Substitutions in a nanobody against an MnmC-like methyltransferase domain

The target is an MnmC-like methyltransferase domain-containing protein from Pseudomonadota: MNDAPNTPTVHWRADASPYSPRFDDVYRSHGQGLEQARQVFLRGCGLLPEGEAVPLWAQQAQWQVLETGFGLGLNFLATWQAWQTWRAQQFESGAAQQPQRLFFTSVEAWPVTAADIRRSAQPWPELAPLCQALCAQWHGLLPGLHRLEFDGGQVQLRLLIGDAARLLPSLDTAPDSVFLDGFAPQRNPAMWDQTLLQALARLCRPGTRLATWCVAAAVREGLERVGFEVHRMPGLAPKRQRLQAVFAPATSAAVTQSP

The binder is a nanobody, numbered sequentially rather than by an antibody scheme, and starts as: EVQLVESGGGLVQPGGSLRLSCAASGFTIRGYSMAWFRQAPGKEREFVAESYTADYTKYGASVVGRFTMSRDDSKNTVYLQMNSLRAEDTAVYYCAARDYRKLSGNFQYWGQGTLVTVSS

The site spans the target's helix around Cys45, loops carrying Val54, Gln59 and Pro206, and strands carrying Arg209 and Glu229. The binder's CDR3 runs from Pro206 past Arg209 to Val54, while CDR2 and the framework cover neighbouring loops. Every structure and binding outcome here is computed, not measured. Each trial is compared with the reference, the best design so far.

How does R98D change affinity for the target? It probably lowers it sharply. The binder's Arg98, in CDR3, only grazes the target's Leu56, yet with aspartate the model finds no reliable binding arrangement. So faint a contact does not explain the loss, though reversing a charge could disturb the loop.

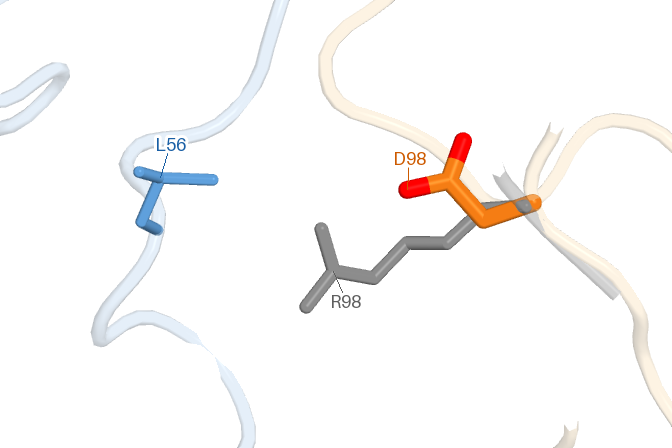
R98D laid onto the reference pose near target Leu56, with the old side chain gray, the new one orange and target residues blue. Throughout, dashed lines are the polar contacts of just the one model drawn; a bond that most other predictions lack is treated as absent in the text.

True or false: the S104Y variant is predicted to bind less tightly than the reference. False; binding is roughly equal. Ser104 of CDR3 brushes the target's Ala53, Val54 and Leu56. Tyrosine lies against Gly46, Leu48, Glu50 and Ala53 and hydrogen-bonds to the Leu48 backbone. But the binder shifts, losing hydrogen bonds from its Arg101 to Arg209 and from its Gly105 and Asn106 to Val54. Gains and losses seem to cancel, and serine stays.

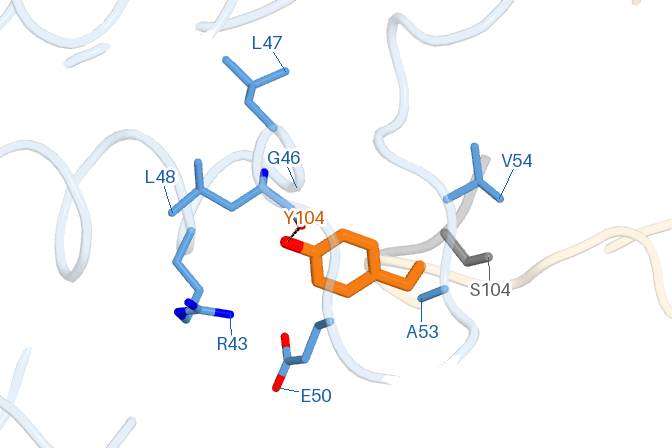
S104Y with target residues including Gly46, Leu48, Glu50 and Ala53.

Does L103D leave predicted affinity intact? No, it drops steeply. Leu103 of CDR3 rests on the target's Gly44, Cys45, Gly46 and Arg209, and the aspartate variant has no dependable placement. A shorter, charged side chain is presumably costly to bury against this helix, even with an arginine nearby.

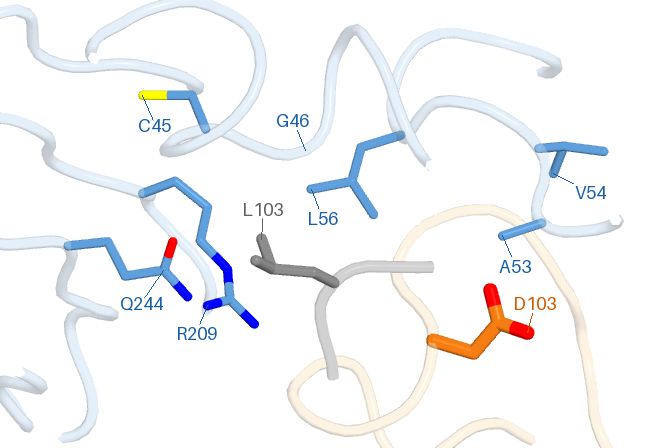
L103D laid onto the reference pose near target Cys45, Gly46 and Arg209.

Which better describes the G105S variant, a stronger or a weaker predicted binder? Neither; it is about equivalent. Gly105 of CDR3 makes a backbone-to-backbone hydrogen bond with the target's Val54. Serine gives that up and touches Leu56 as the binder moves. The binder's Lys58, Arg101 and Asn106 also lose hydrogen bonds, and its Arg98 approaches the like-charged Arg209. New framework contacts with the target's Gln59 and Ala61 may compensate. The reference is unchanged.

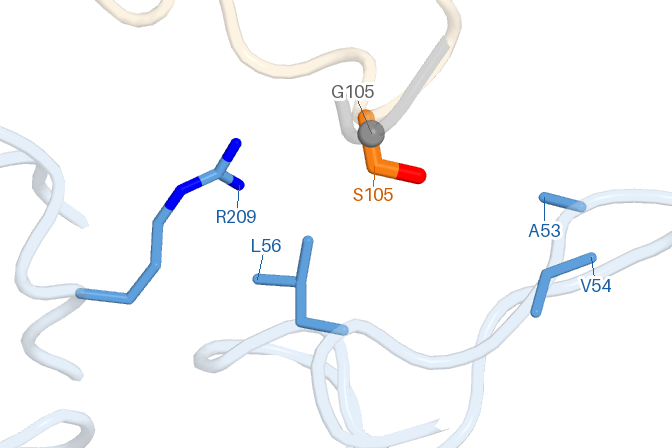
G105S near target Val54, Leu56 and Arg209, with the old binder laid onto the new pose.

What does R101Q do to affinity? It probably weakens it greatly. Arg101 of CDR3 forms a salt bridge with the target's Glu229, leans on Ala248 and makes a backbone hydrogen bond to Arg209. With glutamine, no convincing complex emerges. Glutamine is polar but neutral, so the missing salt bridge is a likely cause.

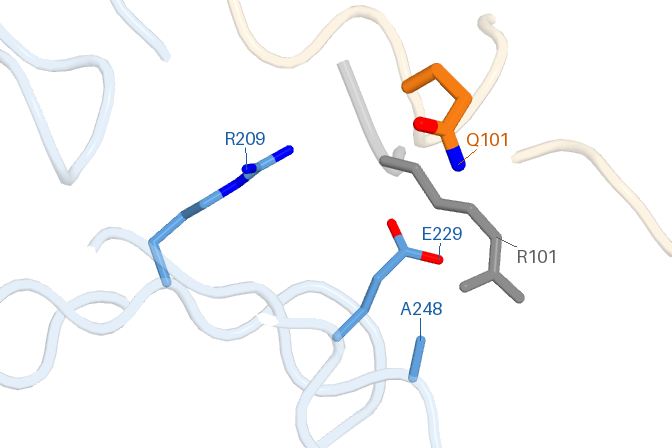
R101Q laid onto the reference pose near target Arg209, Glu229 and Ala248.

True or false: R98L is expected to loosen binding. True, and by a wide margin. Leucine might seem a natural partner for the target's Leu56, which arginine scarcely reaches, but the model cannot place this variant with confidence. The trouble at position 98 therefore appears to go beyond adding a negative charge.

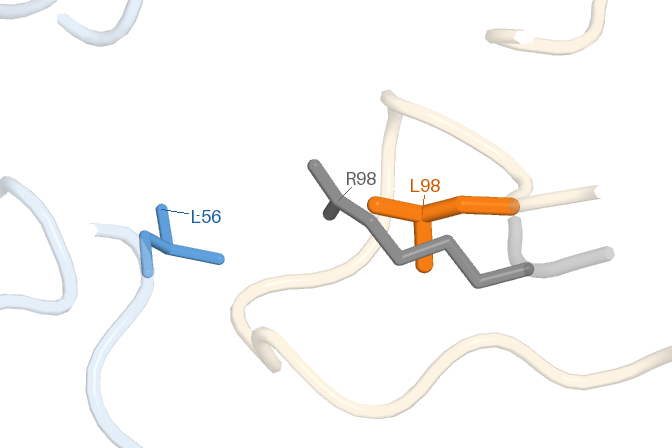
R98L beside target Leu56.

Does predicted affinity survive R98F? No, it falls heavily. An aromatic ring in place of the arginine near the target's Leu56 again leaves the binding arrangement unresolved. Acidic, aliphatic and aromatic replacements all fare badly, which suggests that Arg98 supports the shape of CDR3, although its target contacts cannot show this.

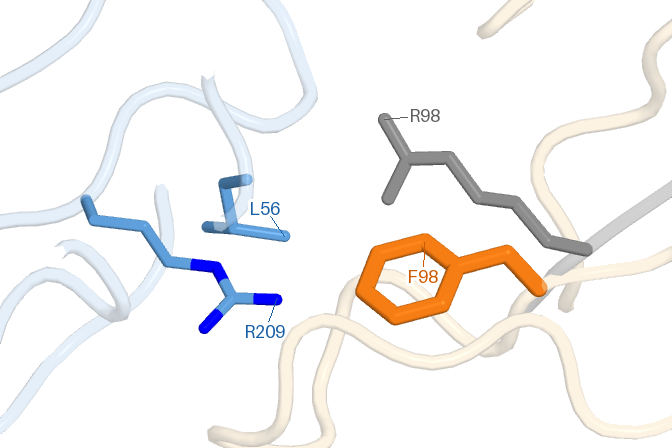
R98F beside target Leu56 and Arg209.

Is the Y100V variant a stronger or a weaker binder in the model? Neither; it is much the same. Tyr100 of CDR3 lies on the target's Pro206 and Gly207, with a backbone hydrogen bond to Arg209. Valine keeps Pro206 and that bond. The binder resettles: its Tyr52 leaves Gly207 for Ala248 and Pro249, while its Phe47 and Thr53 lose their contacts. Tyr52 may be making up for the missing ring. The reference keeps Tyr100.

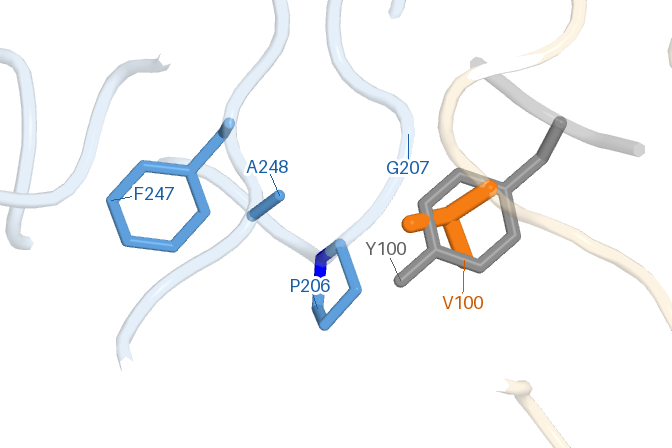
Y100V with target Pro206, Gly207, Phe247 and Ala248.

How does R30K affect affinity? It probably leaves it unchanged. At this CDR1 position, neither arginine nor lysine holds a lasting contact with the target. Keeping the charge at a position outside the interface would be expected to matter little, and the substitution is not carried forward.

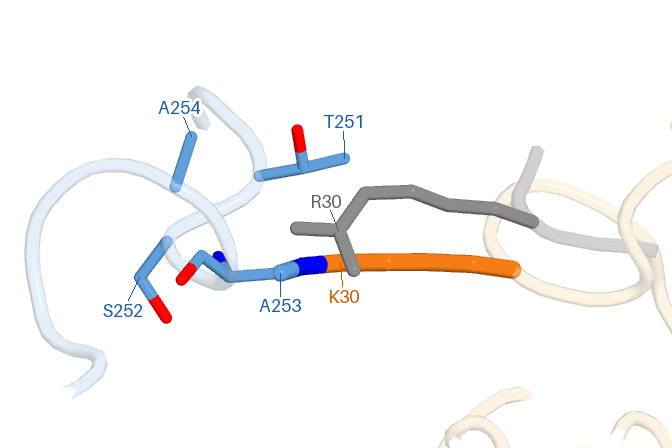
R30K with target Thr251, Ser252, Ala253 and Ala254.

True or false: the R101G variant is modelled as binding less tightly. True, far less. Glycine removes the side chain that reaches the target's Glu229 and Ala248, and no trustworthy pose remains. Its backbone could in principle still bond to Arg209, so that bond alone seems insufficient. Added loop flexibility may also hurt.

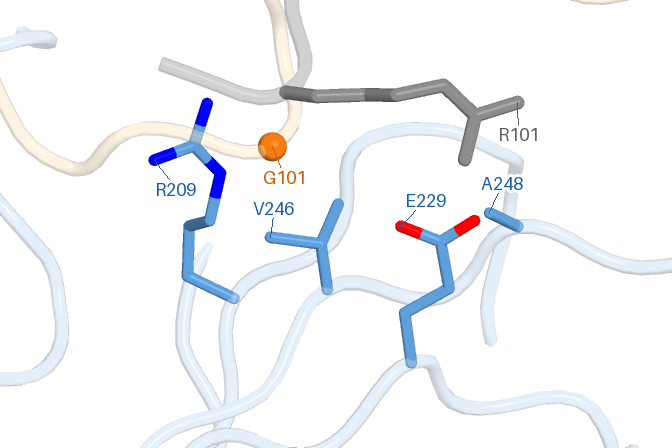
R101G with target Arg209, Glu229, Val246 and Ala248.

Does R101K leave computed affinity where it is? No, affinity increases. Lysine preserves both the salt bridge to the target's Glu229 and the backbone bond to Arg209, and it now nestles against Glu229 and Val246 instead of Ala248. The positive charge that glutamine and glycine lack is retained, and the slimmer tip may fit this spot better than arginine's broad one. R101K becomes the reference.

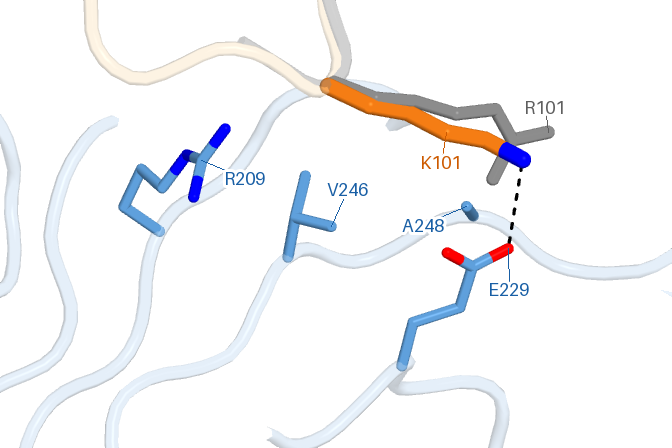
R101K with target Arg209, Glu229, Val246 and Ala248.

Add G105A to this reference: is the predicted binding stronger or weaker? Stronger. Alanine keeps glycine's backbone hydrogen bond to the target's Val54 and sets its methyl group against Val54 and Leu56. The binder's Ser104 also gains a hydrogen bond to the Val54 backbone. Serine at 105 also reaches Leu56 but loses the backbone pairing, so the benefit plausibly comes from adding nonpolar contact without displacing the loop. The reference now carries R101K/G105A.

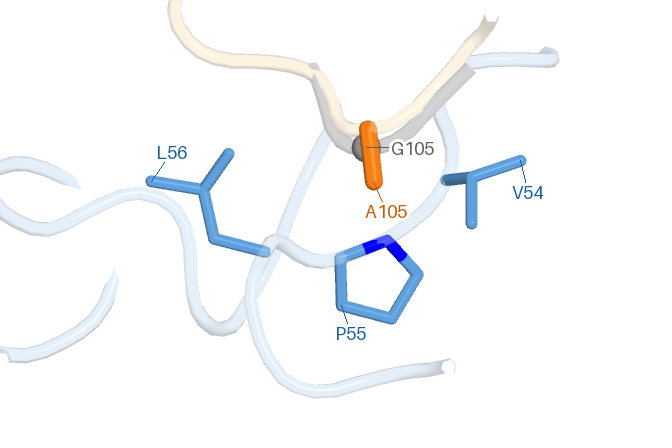
G105A with target Val54, Pro55 and Leu56.

How does Y100F alter affinity? It probably reduces it severely. In this reference, the binder's Tyr100 touches the target's Pro206, Gly207, Val246 and Ala248. Phenylalanine loses only Pro206 and keeps the backbone bond to Arg209. The contacts do not account for so large a drop. Valine, tolerated in the earlier reference, keeps Pro206, so that contact may matter; it also lacks a hydroxyl, so we cannot call the hydroxyl essential.

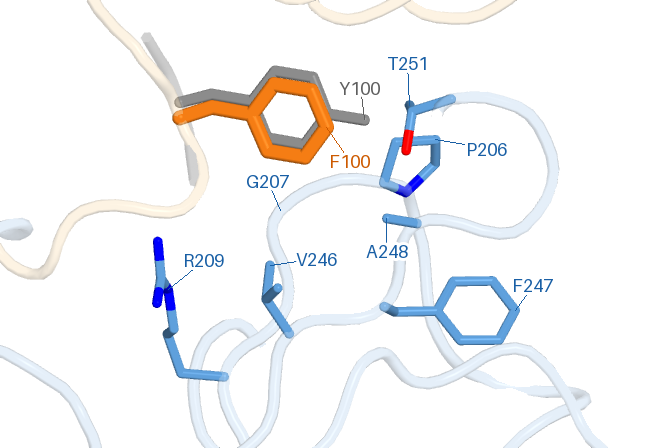
Y100F with target residues including Pro206, Gly207, Val246 and Ala248.

True or false: S104D weakens predicted binding. False; it is about level. Like serine, aspartate hydrogen-bonds to the backbone of the target's Val54, and it adds contact with Ala53. Meanwhile the binder's Leu103 loses Cys45 and its Asn106 loses a hydrogen bond to Val54. As with tyrosine, the position seems to trade contacts without net benefit, and Ser104 remains.

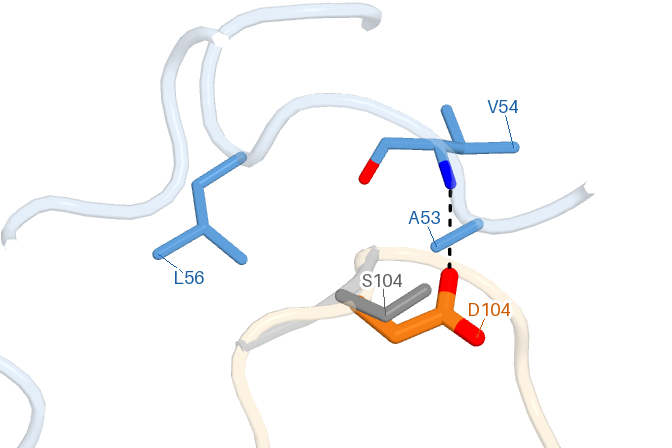
S104D with target Ala53, Val54 and Leu56.

Is expected affinity preserved by K101V? No, it is far lower. The binder's Lys101 pairs with the target's Glu229 and touches Val246, whereas the valine variant yields no credible docking. Short and uncharged, valine cannot make the salt bridge, again pointing to a need for reach and positive charge.

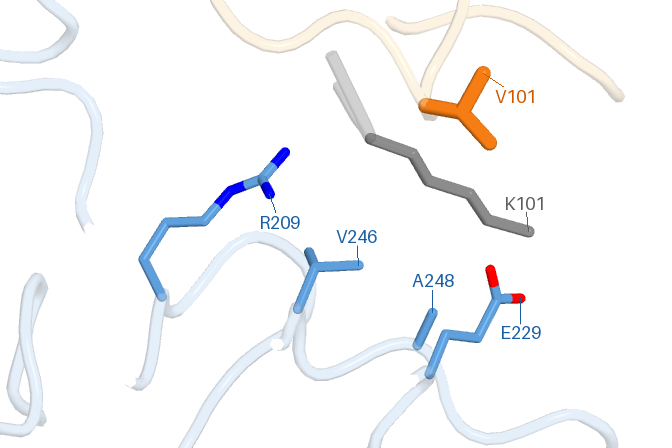
K101V laid onto the reference pose near target Arg209, Glu229, Val246 and Ala248.

The best design overall is R101K/G105A, predicted to bind far better than the start, with moderate confidence in its modelled interface: EVQLVESGGGLVQPGGSLRLSCAASGFTIRGYSMAWFRQAPGKEREFVAESYTADYTKYGASVVGRFTMSRDDSKNTVYLQMNSLRAEDTAVYYCAARDYKKLSANFQYWGQGTLVTVSS

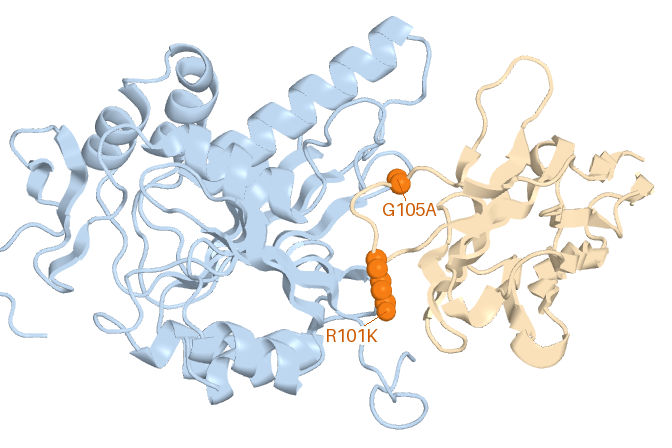
The final complex, with the target pale blue, the binder pale orange and the substituted side chains as orange spheres.

So what does this target want? The predictions favor a CDR3 whose backbone bonds to the target's Arg209 through positions 100 to 102, with Ser104, Ala105 and Asn106 bonding to Val54. They favor a long positive side chain at 101, preferably lysine, facing Glu229; leucine at 103 against the helix; and a small nonpolar alanine at 105 against Val54 and Leu56. Tyr100 over Pro206 is worth keeping, as is Arg98 despite its sparse contact. Around this core, and untested by substitution, the binder's Tyr52, Thr53 and Tyr56 cover Pro206, Lys58 pairs with Asp176, and Phe37 and Phe47 meet Gln59.

Positions 30 and 104 tolerate the substitutions tried, without gain. The predictions argue against neutral residues at 101, aspartate at 103, phenylalanine at 100 and replacing Arg98, and they give no advantage to new contacts that cost existing backbone hydrogen bonds.